The target is a leucine-rich repeat domain-containing protein from Bacteroidota, possibly just one domain of it. Its site spans a row of strands and neighbouring loops, where aromatic side chains lie among acidic and basic ones.

Target sequence: MKTILFFFILINISAFGQEFNSIEQAEKNPNKVKILDLSNQNLKTLPTQISKYRNLKEIDLGQNPNLNLEQSFNILKNNIKLKTIYLQENNLENLPLNISEIKNLKELWLDENNFFEIPKGILKLEKLEYLRLFSNNISKISFTENDLPKLNSIDLCYNNFSDFPVELSKLKNLKYIIMWRSKVENITNEIGNLNKIKVLNLEGNSISQLPTEFSKLKQLEKLSLGNNSLETENLKPVWQLTNLKELEIDKNKISELPTGVSNLKKLKKLSIGINPLETIPKSISELTNLEQIGFVSLKNFNWTESFEIISKIKSLKRIGFPSCGLSKMPIGFEKLTQVKTFWLNGNSFDKSEQERLKKILPNAELKFN

The starting design is a 66-residue minibinder with three helices: MSDFTKKVSDDILEASKGNPDNPLFGYLVGKFIDYVKLYVPSEKKKELDLKELKEFVEEQEKKQKK

The predicted pose of the binder on its target:
């Protein structure tokens, strides 16, 4: 009786378990194997039993720098439901061409390898939607019109691009380009050919100018240019990107926002901290969809005027001005009755001032820590 | 610690000059949390990255209090 109940419990547990971390475990229920994590197992070859896991969707082969990938892909081509391969931290400089035989692959993770170029074998992956090349040594890319026809998102963070890779425009379905800290200095007018992208993240590069044709990125919904070397006049093309919902320009050399900021009628989030800003334009009150503003570490900022201006933005829900050197809240804070949350950490408000502010806006959450 | 977390931690330390009270420390921690949440598709990989970042932050804050 107890033995039968114990077996019933084990059968029920196996019905919920779809992730396996060893071949020994997986061989007990090969048809149940959907996720196989063989990462960091000092593999030299892929176990041939894997070709029999007919429901395998995802395999992690990361941290196996001695793994024979040609042999591995010859096995994995038989896993017709396989959609995701992780190959991070494998000390790779290239991939064998037979990766193209894994025809249903949708996601490929190549993070933290030694690639200098995009491996040629992946260009024939007709169903690939997500390519991650985080932390490699890539400085150039080359595509033809028919390469990666379904690629939607590419991550090229922590690479070595001196020039923005405008060849990405050959990828017809590309919508998301994530390129943090990739040493980008130069962006040419050909960037305007990326007119279907929705997200461009260039945080932490060395960008000091945007080309005129940057204004052709009309479908952009999120633009991240924080932690670059942009001055006020260098942002001129940005004010024509009328589909923007989120703009991050923190940590640049921006001394003012021009009245053209009001063109961004769809804007929901604006981050402008860590800049030599002293004011905002009155026209910012025309941003009737704006829900969040970030003012991190603004020194010498005219808070009283700015509170008056933004108090007119009825959609505003969250404001952050951490690390602004404040010990007393400036006059006009009481006008921000529409705001639900204030991020005020890293200032010098004492307990008396904090209690005073809670009484002034009793319905707001004030985050002093 | 993964090479991702080492790279991120080194960037944060360099920008903040090793001081968690530097505004750049919190700024960059926040940006990397957002990166993980928005652009890492695997929930398992998200949890690991966020755990390692949290441990890094806690370690730096302990050093500050000594």
């Amino acid at each position: 009786m107890k033995t039968i109940l114990f077996f019933f419990i084990l059968i029920n547990i196996s019905a919920f378990g779809q992730e396996f971390n060893s071949i020994e475990q997986a061989e007990k229920n090969p048809n149940k194997v959907k996720i196989l994590d063989l990462s960091n197992q000092n593999l030299k070859t892929l176990p041939t039993q894997i070709s029999k896991y007919r429901n395998l969707k995802e395999i992690d082969l990361g941290q196996n720098p001695n793994l024979n990938l040609e042999q591995s892909f010859n096995i994995l081509k038989n896993n017709i439901k396989l959609k995701t391969i992780y190959l991070q931290e494998n000390n790779l400089e290239n991939l064998p061409l037979n990766i193209s035989e894994i025809k249903n692959l949708k996601e490929l993770w190549l993070d933290e390898n030694n690639f200098f170029e995009i491996p040629k074998g992946i260009l024939k992956l007709e169903k690939l939607e997500y390519l991650r090349l985080f932390s490699n040594n890539i400085s150039k890319i080359s595509f033809t019109e028919n390469d990666l026809p379904k690629l939607n998102s590419i991550d090229l963070c922590y690479n070595n691009f001196s020039d923005f890779p405008v060849e990405l425009s050959k990828l017809k379905n590309l919508k998301y380009i994530i390129m943090w800290r990739s040493k980008v200095e130069n962006i040419t007018n050909e960037i305007g050919n990326l007119n279907k992208i929705k997200v461009l993240n260039l945080e932490g590069n060395s960008i000091s100018q945007l080309p005129t044709e940057f204004s052709k990125l009309k479908q952009l919904e999120k633009l991240s240019l924080g932690n670059n070397s942009l001055e006020t006049e260098n942002l001129k093309p940005v004010w024509q990107l009328t589909n923007l919902k989120e703009l991050e320009i923190d940590k640049n050399k921006i001394s003012e926002l021009p009245t053209g900021v009001s063109n961004l009628k769809k804007l929901k989030k604006l981050s402008i901290g860590i800049n030599p800003l002293e004011t905002i334009p009155k026209s910012i009150s025309e941003l009737t969809n704006l829900e969040q503003i970030g003012f991190v570490s603004l020194k010498n900022f005219n808070w009283t005027e700015s509170f008056e201006i933004i108090s007119k933005i009825k959609s505003l829900k969250r404001i952050g001005f951490p690390s602004c050197g404040l010990s007393k809240m400036p006059i006009g804070f009481e006008k921000l009755t529409q705001v639900k949350t204030f991020w005020l950490n890293g200032n010098s408000f004492d307990k008396s001032e904090q209690e005073r502010l809670k009484k002034i806006l009793p319905n707001a959450e004030l985050k002093f820590n | 610690m993964s090479d991702f977390t080492k790279k991120v931690s080194d960037d944060i330390l360099e920008a903040s000059k090793g001081n968690p009270d530097n505004p750049l420390f919190g700024y960059l921690v926040g940006k990397f949390i957002d990166y993980v949440k928005l652009y890492v598709p695997s929930e398992k990989k998200k949890e690991l990255d966020l755990k390692e970042l949290k441990e890094f932050v806690e370690e730096q804050e302990k050093k500050q209090k000594k």

All structures and outcomes here come from a predictive model, not from measurement, and real binding may differ. Each trial mutates the baseline, meaning the best binder so far, and is compared with it.

Q: Phe4 in helix 1 touches target Phe134 and makes a backbone hydrogen bond to Glu112. Tyr35 in helix 2 hydrogen-bonds to target Arg132 and Asp155 and rests against Phe134, Ile178 and Trp180. What happens with Phe4 to Pro plus Tyr35 to Phe?

A: The design ranks far worse, and the model cannot place it on the target with confidence. Proline may distort the helix, and phenylalanine lacks tyrosine's hydrogen-bonding hydroxyl, but the trial cannot separate these effects.

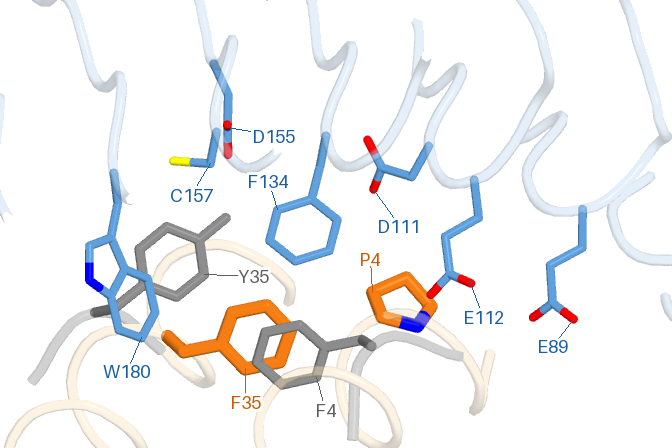
Phe4 to Pro and Tyr35 to Phe, with old side chains gray, new ones orange, and target residues including Glu112, Phe134 and Asp155 blue. These views use one predicted model apiece and draw its polar contacts as dashes; the description keeps to bonds found in a majority of the models.

Q: Asp11 in helix 1 hydrogen-bonds to target Tyr158 and forms a salt bridge with Arg181. What does Asp11 to Glu do?

A: Predicted binding is about the same, so the baseline stays. The longer side chain keeps both interactions, suggesting that either acid can reach these partners.

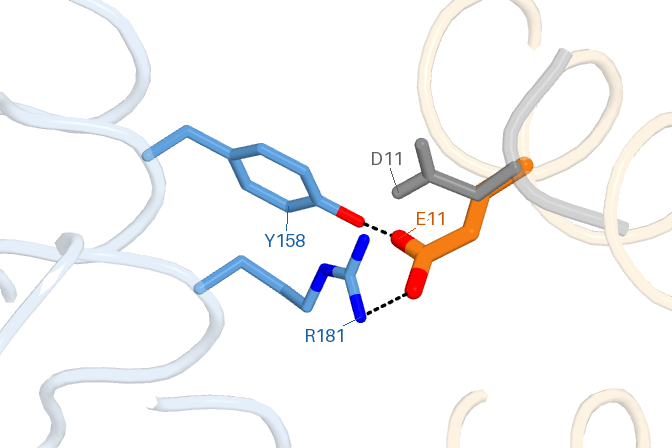
Asp11 to Glu beside target Tyr158 and Arg181.

Q: Asp49 in helix 3 has no consistent contact with the target. How does Asp49 to Phe fare?

A: It is expected to enhance affinity and joins the baseline. Phe49 lies against target Trp109, probably burying nonpolar surface that a short, charged side chain cannot cover.

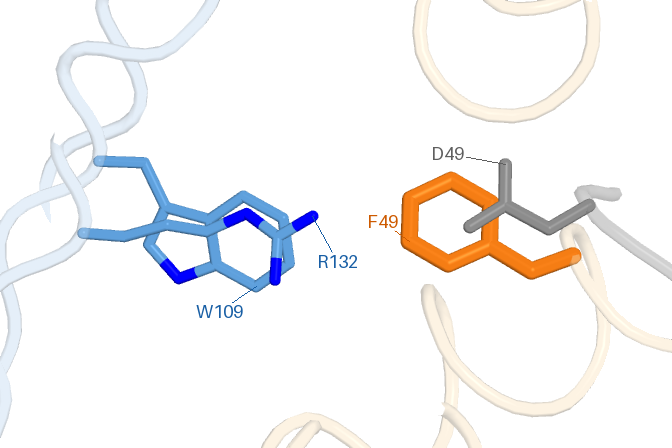
Asp49 to Phe near target Trp109 and Arg132.

Q: In helix 2, Tyr27 hydrogen-bonds to target Glu203 and touches Asp250 and Ile274, while Tyr35 bonds to target Arg132 and Asp155. What follows from Tyr27 to Val with Tyr35 to Ile?

A: The pair scores below the baseline. Val27 touches only target Val296, and Ile35 only target Trp180. Lost hydrogen bonds and ring packing are the likely cost, though neither mutation is tested alone.

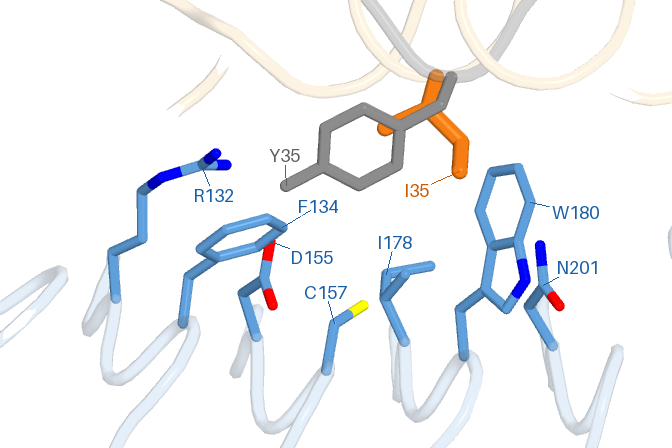
Tyr35 to Ile among target Arg132, Asp155, Ile178 and Trp180.

Q: In helix 3, Lys44 forms salt bridges with target Glu19 and Asp37. Lys45 pairs with target Asp60 and lies against Tyr86 and Trp109. What is the effect of Lys44 to Arg with Lys45 to Met?

A: Predicted binding is stronger, and both mutations are carried forward. Arg44 bridges target Glu19, Asp37 and now Asp60, while Met45 keeps the aromatic contacts. The two may divide the work, with arginine's broad charged group serving the acids and methionine suiting the rings.

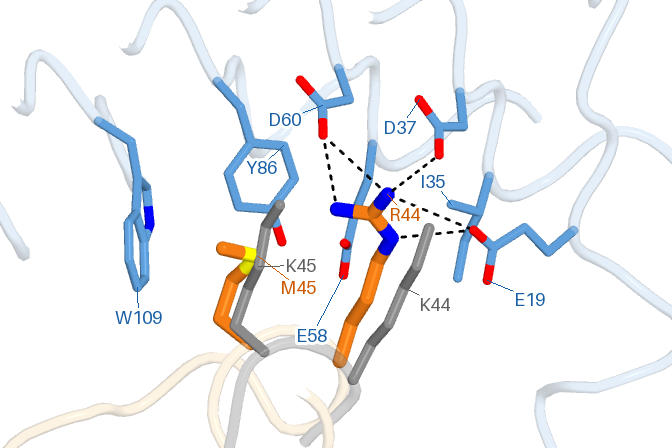
Lys44 to Arg and Lys45 to Met with target Glu19, Asp37, Asp60, Tyr86 and Trp109.

Q: Lys7 in helix 1 rests against target Phe134 and Tyr158. How does Lys7 to Met compare?

A: It ranks far worse. Met7 keeps both contacts and adds target Ser135, so local packing does not explain the drop. The positive charge may matter near the target's acidic loops; elsewhere, binder Tyr39 loses a hydrogen bond to target Lys222.

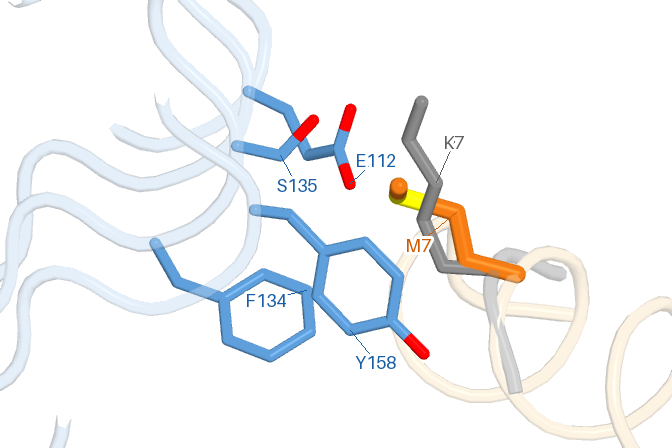
Lys7 to Met near target Glu112, Phe134, Ser135 and Tyr158.

Q: Arg44 pairs with target Glu19, Asp37 and Asp60, and Phe49 touches target Trp109. What comes of Arg44 to Phe with Phe49 to Trp?

A: By the model, this design is much less likely to bind. Phe44 trades the salt bridges for contact with target Phe16, while Trp49 touches target Trp109 and Arg132. Lost charge pairing is a plausible cause, although the bulkier tryptophan may contribute.

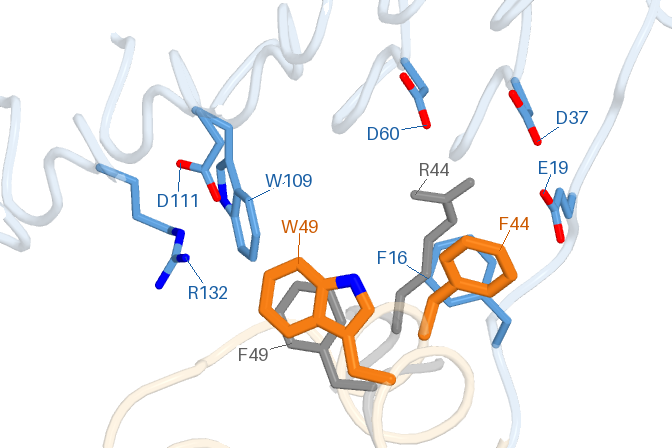
Arg44 to Phe and Phe49 to Trp with target Phe16, Glu19, Asp37, Asp60 and Trp109.

Q: Leu38 in helix 2 only grazes target Lys222, and Leu53 in helix 3 touches target Phe8. What about Leu38 to Phe with Leu53 to Tyr?

A: Together they are expected to reduce affinity. Neither ring finds a lasting partner on the target, and the Phe8 contact disappears. The larger side chains might also fit less well between the binder's helices.

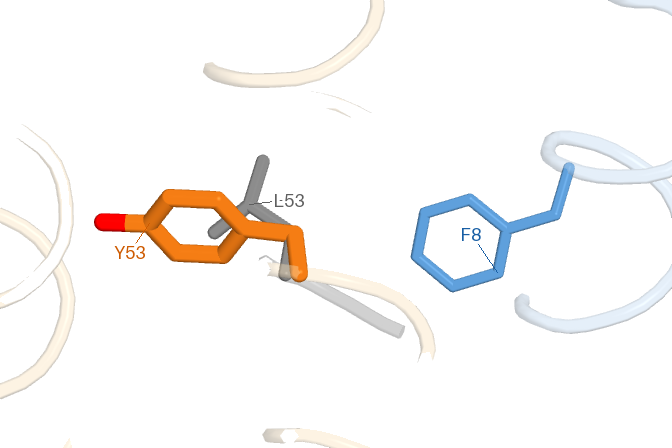
Leu53 to Tyr near target Phe8.

Q: The baseline now carries Arg44, Met45 and Phe49, and its Asp11 still engages target Tyr158 and Arg181. What does Asp11 to Glu do in this setting?

A: The ranking again barely moves, and the mutation is not kept. Glu11 makes the same hydrogen bond and salt bridge, so the extra length appears to add little.

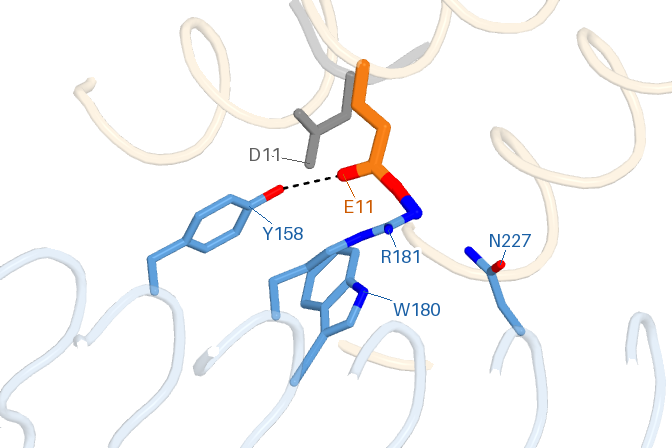
Asp11 to Glu with target Tyr158, Trp180 and Arg181.

Q: Val8 in helix 1 makes only glancing contact with target Tyr158. How does Val8 to Asn turn out?

A: Predicted binding is much weaker, even though Asn8 gains a hydrogen bond to Tyr158. That bond may not repay the cost of taking an amide out of water, or valine may support the binder's own packing. The contacts alone do not settle it.

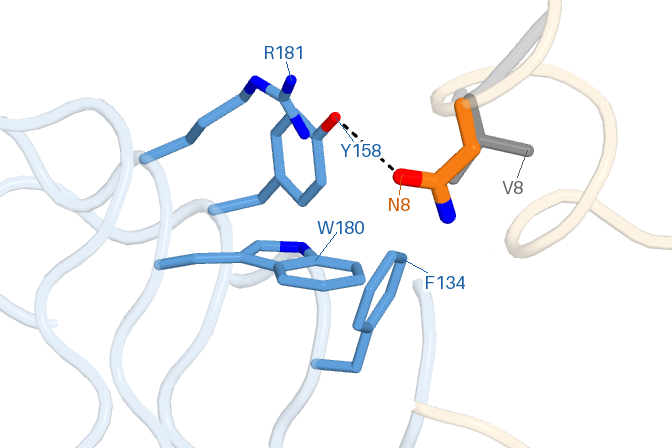
Val8 to Asn near target Phe134, Tyr158 and Trp180.

Q: Asp3 in helix 1 touches target Glu112 and sits close to the like charges of that residue and Asp111. Asp11 engages target Tyr158 and Arg181. What results from Asp3 to Tyr with Asp11 to Glu?

A: The design scores above the baseline and replaces it, bringing both mutations forward. Tyr3 hydrogen-bonds to target Asp111 and also contacts Gln88, Glu89, Glu112 and Phe134, while Glu11 keeps the same partners. Since Asp11 to Glu alone is neutral, Tyr3 probably supplies the gain by replacing repulsion with packing and a hydrogen bond.

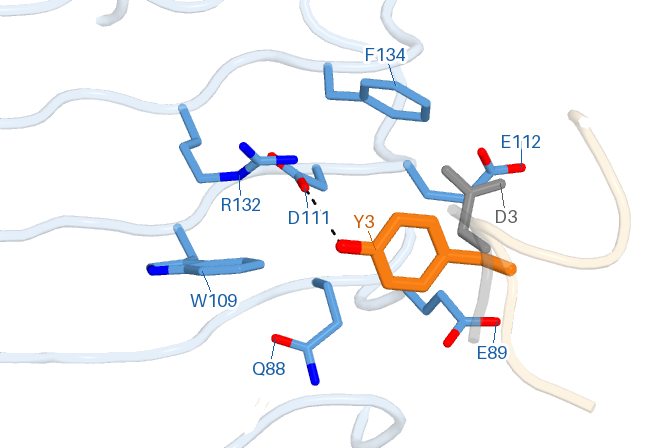
Asp3 to Tyr among target Gln88, Glu89, Asp111, Glu112 and Phe134.

Q: Glu11 bonds to target Tyr158 and Arg181, and Arg44 to target Glu19, Asp37 and Asp60. Where does Glu11 to Phe with Arg44 to Tyr rank?

A: Far below the baseline. Phe11 merely rests on target Arg181. Tyr44 hydrogen-bonds to target Asp37 and Asp60 and touches Glu19, Ile35 and Tyr86. Both positions lose their salt bridges, which the neutral contacts apparently cannot replace.

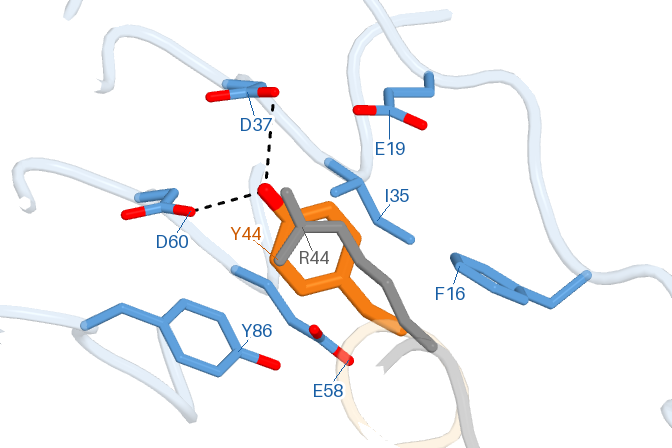
Arg44 to Tyr with target Glu19, Ile35, Asp37, Asp60 and Tyr86.

Q: Tyr3 covers the target loops around Asp111, and Pro23 in helix 2 touches target Ser323. What happens with Tyr3 to Leu plus Pro23 to Glu?

A: The model makes this design less likely to bind. Leu3 touches target Glu89 and Glu112, with a backbone hydrogen bond to the former, but loses Gln88, Asp111 and Phe134. Glu23 hydrogen-bonds to target Ser297. Leucine's smaller footprint may be responsible, as may the loss of proline's rigidity.

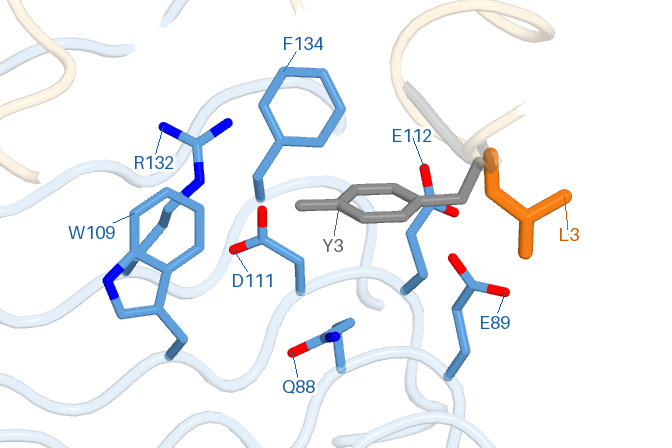
Tyr3 to Leu near target Glu89, Asp111, Glu112 and Phe134.

Q: Tyr3 hydrogen-bonds to target Asp111, and Tyr35 to target Arg132 and Asp155, each amid broad packing. What is the effect of Tyr3 to Phe with Tyr35 to Ile?

A: The pair is expected to reduce affinity greatly. Phe3 keeps the packing and adds target Trp109 but loses the hydrogen bond, while Ile35 retains only target Trp180. Ile35 also appears in an earlier losing trial, which casts suspicion on it without isolating it.

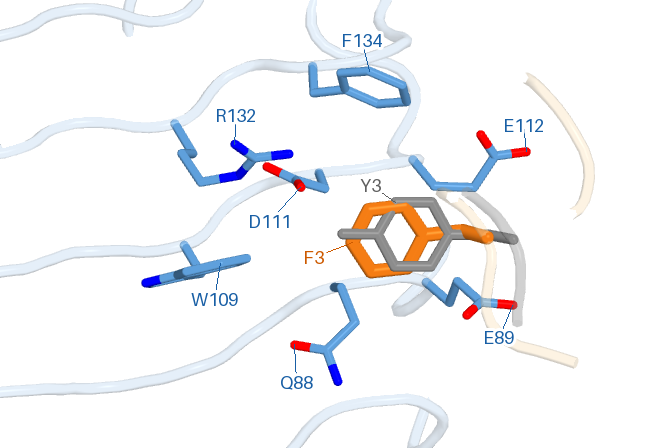
Tyr3 to Phe with target Trp109, Asp111, Glu112 and Phe134.

Q: Tyr27 hydrogen-bonds to target Glu203 and touches Asp250, Lys251 and Ile274. Ser42, in the binder loop before helix 3, hydrogen-bonds to target Tyr86 and touches Trp109. How does Tyr27 to Arg with Ser42 to Gln fare?

A: It ranks worse. Arg27 forms salt bridges with target Glu203 and Asp250 but leaves Ile274, and Gln42 bonds to target Glu107 and Trp109 instead of Tyr86. The new polar contacts look reasonable, so the cause is unclear; the original shapes may simply fit better.

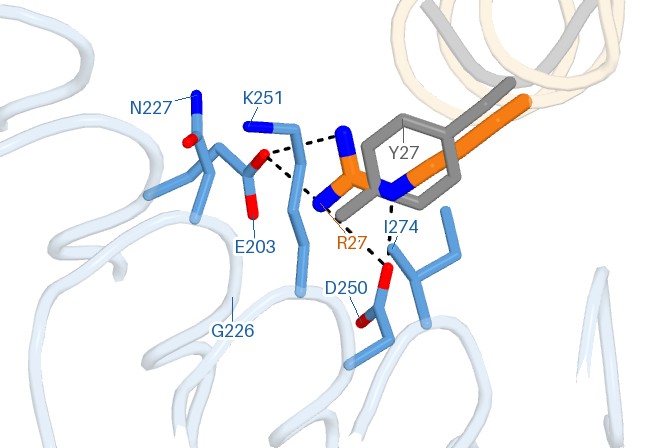
Tyr27 to Arg beside target Glu203, Asp250, Lys251 and Ile274.

Q: Met45 lies against target Tyr86 and Trp109, and Phe49 against the same tryptophan. What follows from Met45 to Arg with Phe49 to Arg?

A: Predicted binding is far weaker. Arg45 keeps the packing and adds a salt bridge to target Asp60, but Arg49 hardly reaches target Trp109. Losing the ring contact, or crowding positive charges near binder Arg44, could explain the result.

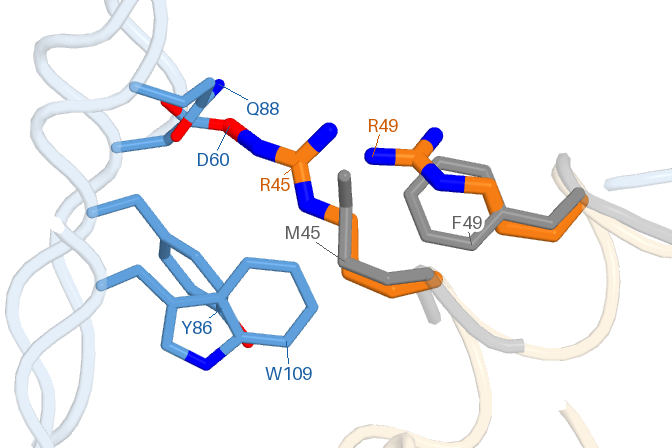
Met45 to Arg and Phe49 to Arg with target Asp60, Tyr86 and Trp109.

The best design overall ranks far better than the start. It carries Asp3 to Tyr, Asp11 to Glu, Lys44 to Arg, Lys45 to Met and Asp49 to Phe, and the model is confident in its interface.

Final sequence: MSYFTKKVSDEILEASKGNPDNPLFGYLVGKFIDYVKLYVPSERMKELFLKELKEFVEEQEKKQKK

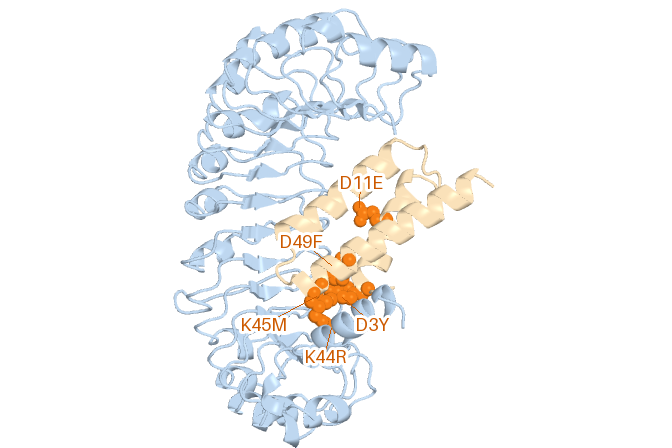
The final complex, with the target pale blue, the binder pale orange and side chains that differ from the start as orange spheres.

The predictions favor a binder that meets the target's exposed rings with nonpolar surface and its charged patches with complementary groups. In helix 1, that means tyrosine at position 3 against the loops around target Asp111, lysine at 7, valine rather than asparagine at 8, and either acid at 11 facing target Arg181. In helix 2, Tyr27 and Tyr35 combine packing with hydrogen bonds, although the evidence for them comes from paired mutations. In helix 3, the model prefers Arg44 at target Glu19, Asp37 and Asp60, with binder Met45 and Phe49 covering target Trp109.

The predictions disfavor an acid at binder position 3 and methionine at 7. Designs that swap Arg44 for a ring, shrink the interface tyrosines or put arginine at both 45 and 49 also rank worse. An added hydrogen bond or salt bridge is no assurance of stronger predicted binding, so weigh it against what the old side chain provides.